The target is small ribosomal subunit protein bS20 from Spirochaetota.

Target sequence: MAIHKSVLKRERQTDVARLRNRIIKSKVHTAKLRLEQAIISKDKEDSYARLSTFMSEVDKSVKRGIFQRNKGARLKSRATKKVKIAFNEMLVK

Starting antibody Fv, with each chain numbered sequentially: VH: EVQLVESGGGLIQPGGSLRLSCAASGLTISSYHLSWVRQAPGKGLEWVSVITISGSIYYADSVKGRFTISRDNSKNTLYLQMNSLRAEDTAVYYCARYNLDEYSWGQGTLVTVSS VL: DIQMTQSPSSLSASVGDRVTITCQASQDVYFLLNWYQQKPGKAPKLLIYDADHLYTGVPSRFSGSGSGTDFTFTISSLQPEDIATYYCQQYFNGRRTFGQGTRLEIK

Predicted complex (target, then binder):
């Protein structure tokens, strides 16, 4: 019933990777909530600052392979559009 | 009439501390983004810090960890606590307010950091 | 961090000339760019906000254009009172980074 050292090492490495991915996803989620709060507060300057942070966290997730490149681009585009619409900068008339 | 009046500047040795104040009249500071901007003698403008309408705070990298921006809405006053001052912090310090297209600046207060 | 590069650093022009100053951001700042005028010993004055909006009371000879990374500030017909240093400033990422300034003189 002895477990081989290489099996135990792989399990530890897999557990570290799972935790890291969960932390990165949590940072993306937190950044999205902060952005939404800034938009609700009608604070244009803070909303664009939080958008910058959200885009950075999404880019980190793509770099780590947590999100596909196309998903990351879509998330950033939708967040950018939401901020622009909130402050009437898409010139919709 | 809208006015922003900075005070608290002066001569201080390196490593010292100062607190700058910006007293507002004719406006309610909680309705504006409030910032500190500095200008060393003969040099360009350098942004220092902002507190947004919703209370989010941002700092320039050169001052982060040493300077603290705050506001007291009951006194209608913006503050900049400056610690661990260095010679390169020597400048005229302006406060400014922004909201949509409403902008105004104070006249500035001089901070000189030298031995 | 976002860097703002102004060109030229100094400029000499005659009354009536069209003056153009450019500002380049190191990354996309959308339209979140302001232009300021500063005369010696005075606080800066806002001229243009959000790339192309003329601030209240500013003469119509001043204008701005651009978005993203490349911005232009124009004085359509230079006047003697326009002697000053001009600054661009971005505010996209919560930091209000200034360009290094352009000193404008009359020939």
């Amino acid at each position: 019933m002895a477990i081989h050292k290489s099996v135990l090492k792989r399990e530890r490495q897999t557990d570290v990777a799972r935790l890291r991915n969960r932390i990165i996803k949590s940072k993306v989620h937190t950044a999205k909530l902060r952005l939404e709060q800034a938009i609700i507060s009608k604070d244009k300057e803070d909303s664009y600052a939080r958008l910058s942070t959200f885009m950075s966290e999404v880019d980190k997730s793509v770099k780590r392979g947590i999100f596909q490149r196309n998903k990351g681009a879509r998330l950033k585009s939708r967040a950018t559009k939401k901020v622009k619409i909130a402050f009437n900068e898409m010139l919709v008339k | 009439e809208v006015q922003l009046v900075e005070s608290g500047g002066g001569l201080i040795q390196p490593g010292g501390s100062l607190r700058l104040s910006c007293a507002a009249s004719g406006l309610t500071i909680s309705s504006y983004h409030l910032s500190w901007v500095r200008q060393a003698p003969g040099k360009g403008l350098e942004w220092v810090s902002v507190i947004t309408i919703s209370g989010s705070i941002y700092y320039a990298d050169s001052v982060k960890g040493r300077f603290t921006i705050s506001r007291d809405n009951s006194k209608n006053t913006l503050y900049l606590q400056m610690n661990s001052l260095r010679a390169e912090d020597t400048a005229v310090y302006y406060c400014a307010r922004y909201n949509l297209d409403e902008y105004s600046w104070g006249q500035g207060t001089l901070v000189t950091v030298s031995s | 961090d976002i860097q703002m590069t102004q060109s030229p650093s100094s400029l000499s022009a005659s009354v009536g000339d069209r003056v153009t100053i450019t500002c380049q951001a190191s990354q996309d700042v959308y339209f979140l760019l302001n232009w300021y005028q500063q005369k010696p010993g005075k606080a800066p004055k806002l001229l243009i906000y959000d790339a192309d909006h003329l601030y209240t009371g500013v003469p119509s000879r001043f204008s701005g254009s651009g978005s993203g990374t490349d911005f232009t500030f124009t004085i359509s017909s230079l006047q003697p009172e326009d002697i000053a240093t001009y600054y661009c400033q971005q505010y996209f990422n919560g930091r209000r980074t200034f360009g290094q300034g352009t000193r404008l003189e009359i020939k």

All structures and effects on binding here are computed rather than measured, and they may be mistaken.

## Mutant 1: light 31 and 50

Light F31K replaces a ring resting against target Y48 and E89. Light D50I replaces an acid that forms a salt bridge with target K44 but also lies near E89. The mutant ranks far worse than the starting design, which remains the incumbent. Its position on the target is uncertain. Isoleucine cannot keep the salt bridge, and the added lysine may repel K44.

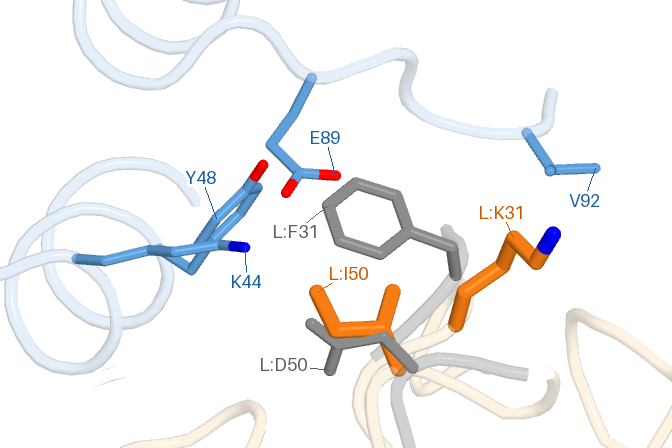
Light F31K and D50I near target K44, Y48, E89 and V92, with old side chains in gray, new ones in orange and target residues in blue. The close-ups each come from a single predicted structure, whose polar contacts are dashed; the text counts only contacts that most of the models share.

## Mutant 2: heavy 33 and light 94

Heavy H33S shortens a side chain lying against target E45, while light G94H adds a ring where glycine only grazes target A49. Together the edits are expected to hurt. No dependable model of the complex emerges. Losing the packing against E45 is a plausible cost, but the two effects cannot be separated.

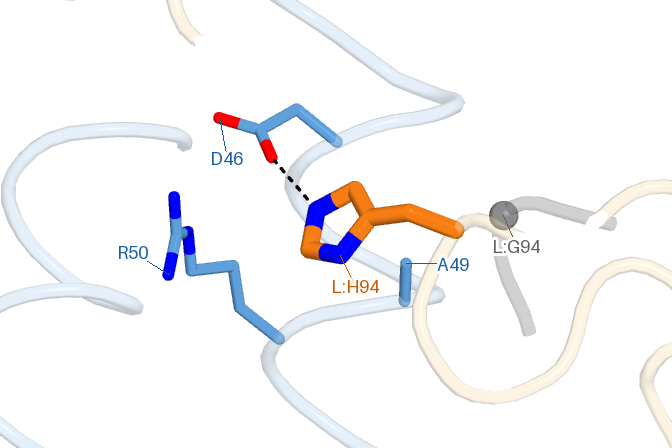
Light G94H with target D46, A49 and R50.

## Mutant 3: heavy 33 and 56

Heavy H33N changes the same neighbor of target E45. Heavy S56Y replaces a serine that hydrogen-bonds to target D46 and R50. This pair ranks far worse, and its contacts cannot be read reliably. Asparagine may cover E45 less well than histidine, and tyrosine probably holds its hydroxyl too far out to reproduce the serine's bonds.

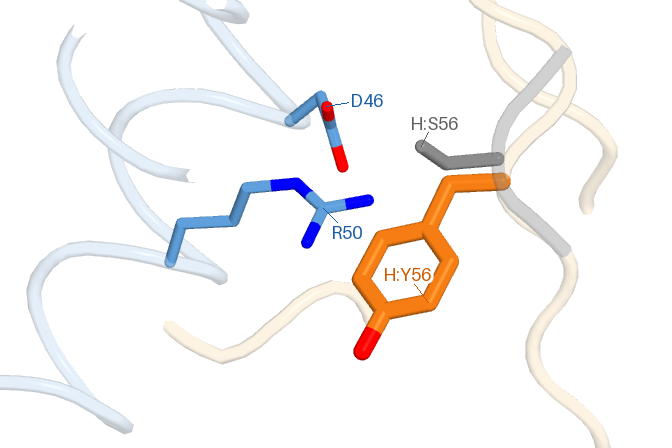
Heavy S56Y beside target D46 and R50.

## Mutant 4: heavy 52 and 56

Heavy T52R and S56I remove two hydroxyls from CDR-H2, the first bonded to target D43 and the second to target D46 and R50. The result ranks worse than the incumbent, with no trustworthy bound arrangement. Isoleucine's side chain cannot hydrogen-bond, and arginine, although its charge complements D43, may be too long for this spot.

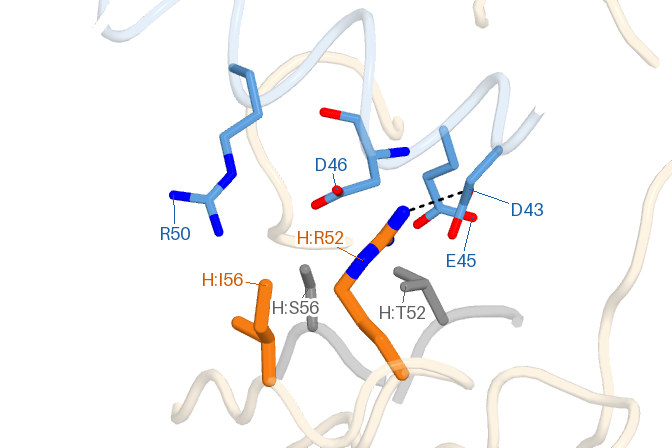
Heavy T52R and S56I with target D43, E45, D46 and R50.

## Mutant 5: light 91 and 92

Light Y91Q removes a CDR-L3 ring that leans on target E45. Light F92Y adds a hydroxyl to a residue that packs against target Y48 and S52 and shares a backbone hydrogen bond with A49. The combination is expected to hurt. The new contacts are unresolved, but flexible glutamine may be a poor substitute for a flat ring, and a hydroxyl can be costly to bury without a partner.

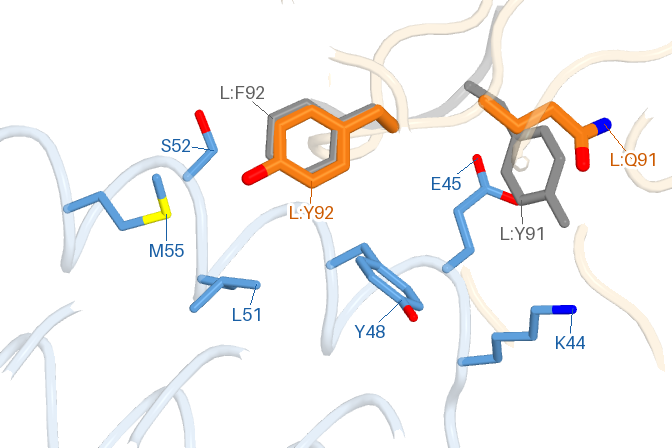
Light Y91Q and F92Y, overlaid on the incumbent's pose, with target K44, E45, Y48 and S52.

## Mutant 6: heavy 50 and light 30

Heavy V50A trims a residue that just brushes target E45. Light Y30F takes the hydroxyl off a ring lying against target T80 and K84. The ranking is essentially unchanged, so neither edit is kept. Heavy A50 has no consistent target contact, while light F30 retains both of tyrosine's partners. This suggests that the ring does the packing at light 30 and the hydroxyl is dispensable.

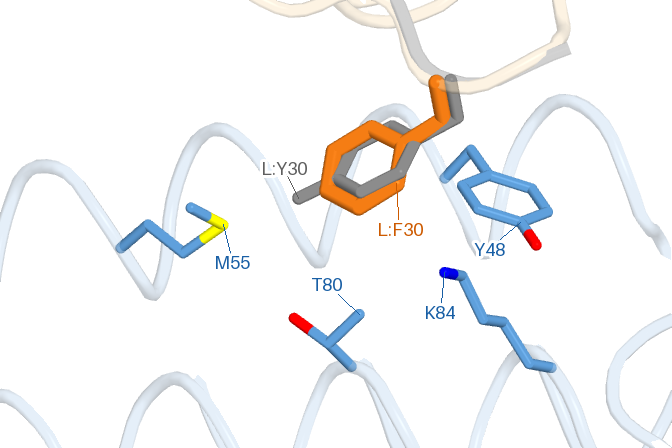
Light Y30F among target Y48, M55, T80 and K84.

## Mutant 7: heavy 56 and light 91

Heavy S56R replaces the serine bonded to target D46 and R50, and light Y91F removes the hydroxyl from the ring against target E45. These edits are expected to hurt greatly, and the antibody cannot be placed with confidence. Arginine might be crowded or repelled by R50. Three larger replacements for heavy S56 have now ranked worse, hinting at a need for a small residue, though each comes with a second edit.

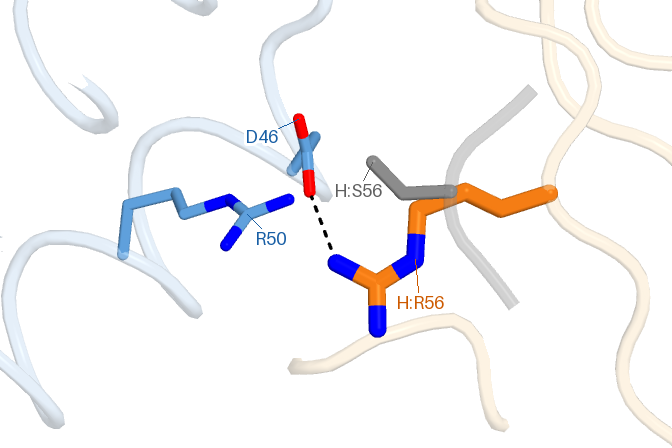
Heavy S56R next to target D46 and R50.

## Mutant 8: heavy 54 and light 91

Heavy S54N alters a serine that holds target D43 through backbone and side-chain hydrogen bonds. Light Y91N removes the ring beside target E45. The mutant ranks far worse. With no reliable structure, we can only suppose that asparagine disturbs the close fit around D43, offers E45 too little surface, or both.

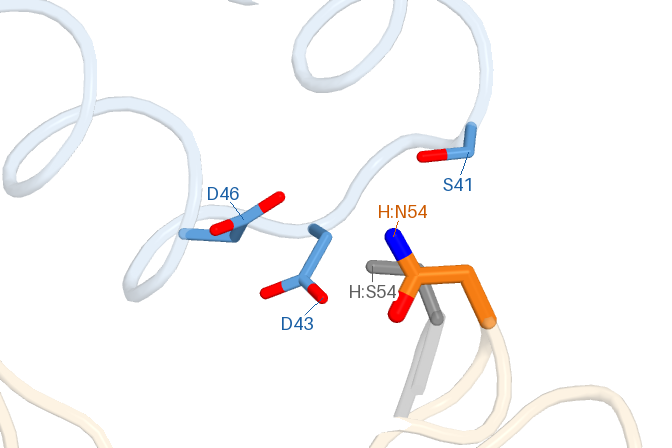
Heavy S54N with target S41, D43 and D46.

## Mutant 9: light 30, 31 and 93

Light Y30F returns at the contact with target T80 and K84. It is joined by light F31E, replacing the ring against target Y48 and E89, and light N93T, where asparagine skims target A49 and S52. The trio ranks better and becomes the incumbent.

Light E31 forms a salt bridge with target K84, light T93 packs against S52, and light F30 now lies on M55 and T80. Elsewhere, heavy Y58 gains a hydrogen bond to target R50, light F92 reaches L51, and light R96 adds packing against E45. Since Y30F was part of a neutral pair earlier, the new charge pairing or threonine's closer fit seems the likelier source of the gain, though neither is tested alone.

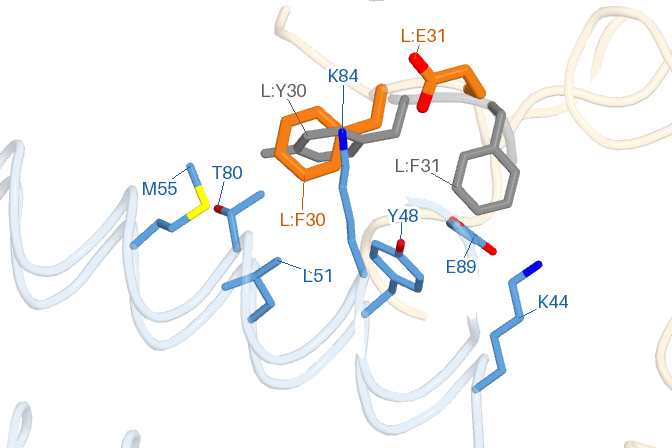
Light Y30F and F31E with target K44, Y48, M55, T80, K84 and E89.

## Mutant 10: heavy 100 and light 94

Heavy L100N changes a CDR-H3 leucine with no lasting target contact. Light G94H again replaces the glycine, which in this incumbent lightly touches target E45 and A49. The edits are expected to help, and both are carried forward.

Heavy N100 hydrogen-bonds to the backbone of target K42 and K44. Light H94 bonds to target E45 and D46 and packs against both, as well as A49. Heavy H33 gains a hydrogen bond to target D43, and light E31 gains a salt bridge to K44 and a hydrogen bond to Y48. In exchange, heavy T52 loses its contacts with target D43 and D46, and heavy S54 its backbone bond to D43.

Both edits plausibly give underused positions polar partners. G94H also appears in mutant 2, so the loss there may reflect heavy H33S or the different background.

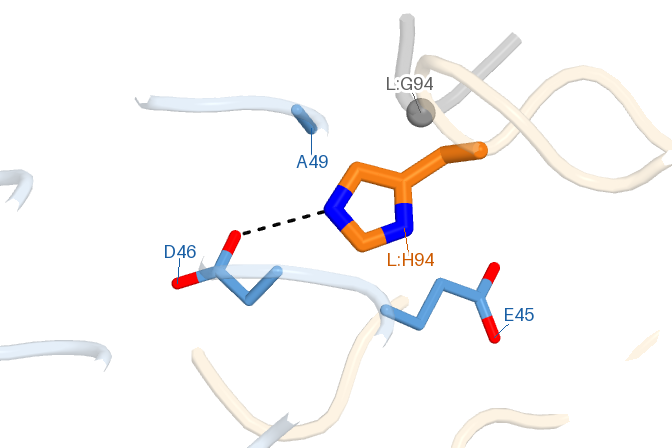
Light G94H beside target E45, D46 and A49.

## Mutant 11: light 91 and 96

Light Y91W enlarges the ring against target E45, and light R96N replaces the arginine that forms a salt bridge with that same glutamate. Against the new incumbent, this ranks far worse. The binding geometry is unclear, but E45 probably suffers from losing its countercharge, and tryptophan may not fit. Every mutant that alters light Y91 ranks worse, always with another edit alongside.

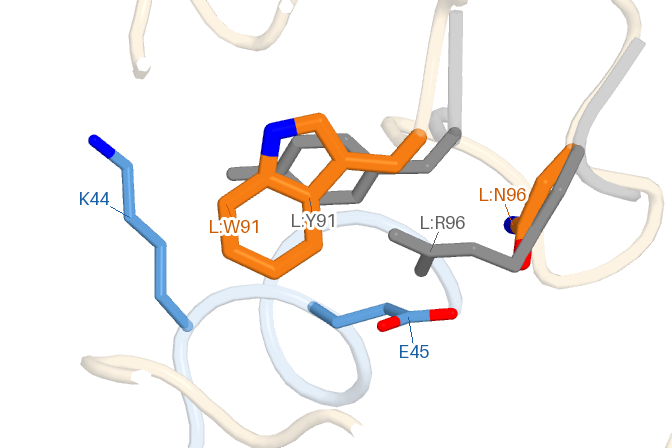
Light Y91W and R96N, superimposed on the incumbent's pose, with target K44 and E45.

## Mutant 12: heavy 53 and 98

Heavy I53R puts a positive charge where isoleucine makes only glancing contact with target D43. Heavy Y98I replaces a ring that has no regular partner on the target. This mutant ranks better and takes over as the incumbent.

Heavy R53 forms a salt bridge with target D43, while heavy I98 just reaches E45. Heavy N100 loses its bonds to the target backbone, and light E31 now presses against the like-charged target E89. The new salt bridge may outweigh these costs, although a contribution from Y98I cannot be excluded.

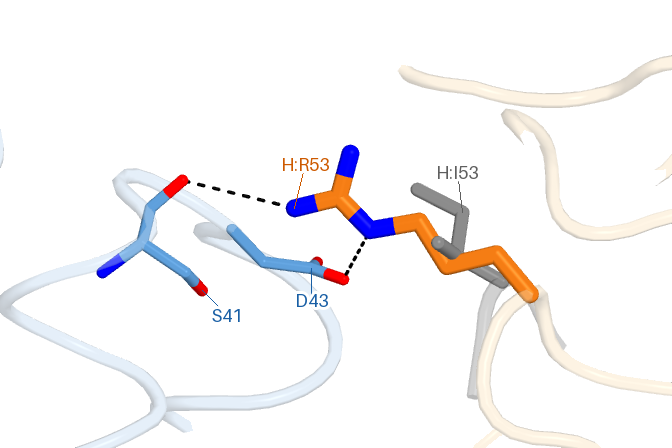
Heavy I53R near target S41 and D43.

## Mutant 13: heavy 53 and light 30

Heavy R53L exchanges the arginine paired with target D43 for a hydrophobic residue. Light F30R replaces a ring that now rests on target Y48 and K84. The pair is expected to hurt badly, and it yields no credible pose. Leucine cannot complement the charge of D43, while arginine at light 30 may give up aromatic packing and repel K84.

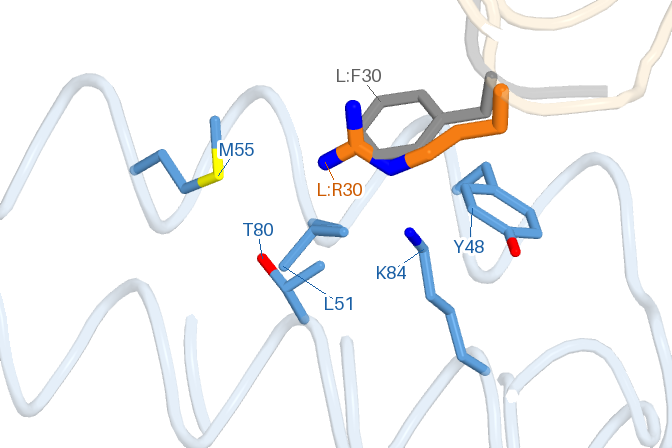
Light F30R, laid onto the incumbent's pose, with target Y48, L51, M55, T80 and K84.

## Mutant 14: light 30 and 96

Light F30P removes the ring against target Y48 and K84, and light R96S removes the charge paired with target E45. The design ranks far worse. Its contacts remain uncertain, but proline may distort CDR-L1, and serine has neither the reach nor the charge to stand in for arginine.

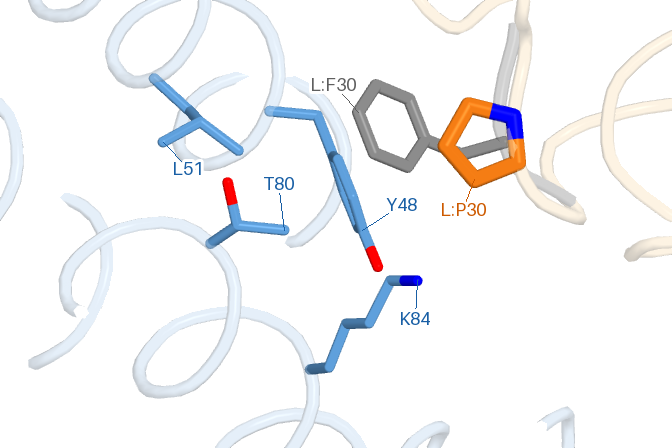
Light F30P, placed on the incumbent's pose, with target Y48, L51, T80 and K84.

## Mutant 15: light 30, 31 and 96

Light F30L makes the contact with target Y48 and K84 aliphatic. Light E31F restores the original ring in place of a glutamate that bonds to target K44 and Y48 and sits against E89. Light R96Y replaces the salt-bridge partner of target E45. Collectively, the edits are expected to hurt severely, so the incumbent stays. No convincing complex is predicted. The loss of two charge pairs is a likely cause, and the effect of leucine alone remains unknown.

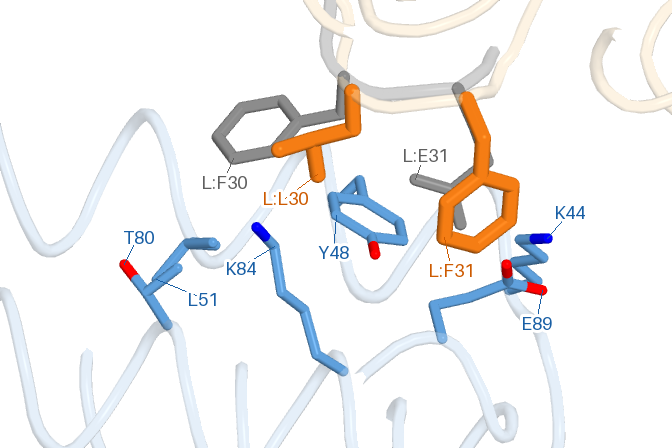
Light E31F and F30L, overlaid on the incumbent's pose, with target K44, Y48, T80, K84 and E89.

## The final design and what the target favors

The best design is mutant 12, which carries heavy I53R, Y98I and L100N together with light Y30F, F31E, N93T and G94H. It ranks far better than the start, and its interface is predicted with moderate confidence.

Final sequence: VH: EVQLVESGGGLIQPGGSLRLSCAASGLTISSYHLSWVRQAPGKGLEWVSVITRSGSIYYADSVKGRFTISRDNSKNTLYLQMNSLRAEDTAVYYCARINNDEYSWGQGTLVTVSS VL: DIQMTQSPSSLSASVGDRVTITCQASQDVFELLNWYQQKPGKAPKLLIYDADHLYTGVPSRFSGSGSGTDFTFTISSLQPEDIATYYCQQYFTHRRTFGQGTRLEIK

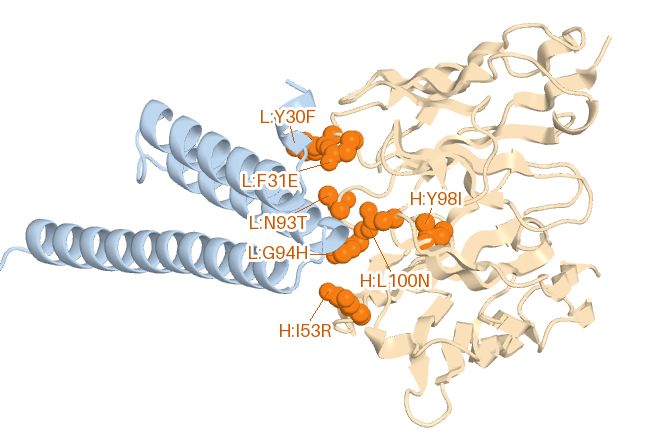
The whole final complex, with the target in pale blue, the binder in pale orange and side chains that differ from the start as orange spheres.

The predictions favor positive charges and hydrogen-bond donors around the target's acidic D43, E45 and D46. Arginine at heavy 53 pairs with D43, and arginine at light 96 with E45. Histidines at heavy 33 and light 94 add hydrogen bonds and packing, while tyrosine at light 91 lies against E45.

Target K44 is best met by acids, light E31 and D50, even with target E89 nearby. Target Y48 favors the hydrophobic side chains of light F30, L32 and F92, with the two rings extending to target K84 and S52 respectively.

The predictions disfavor removing either arginine, placing positive charge at light 30 or 31 near the target's lysines, and replacing heavy H33 or light Y91. Enlarging the small hydroxyl residues at heavy 52, 54 and 56 also fares poorly, at least in the starting design. Because every mutant combines edits, these preferences are firmer as an overall pattern than for any single position.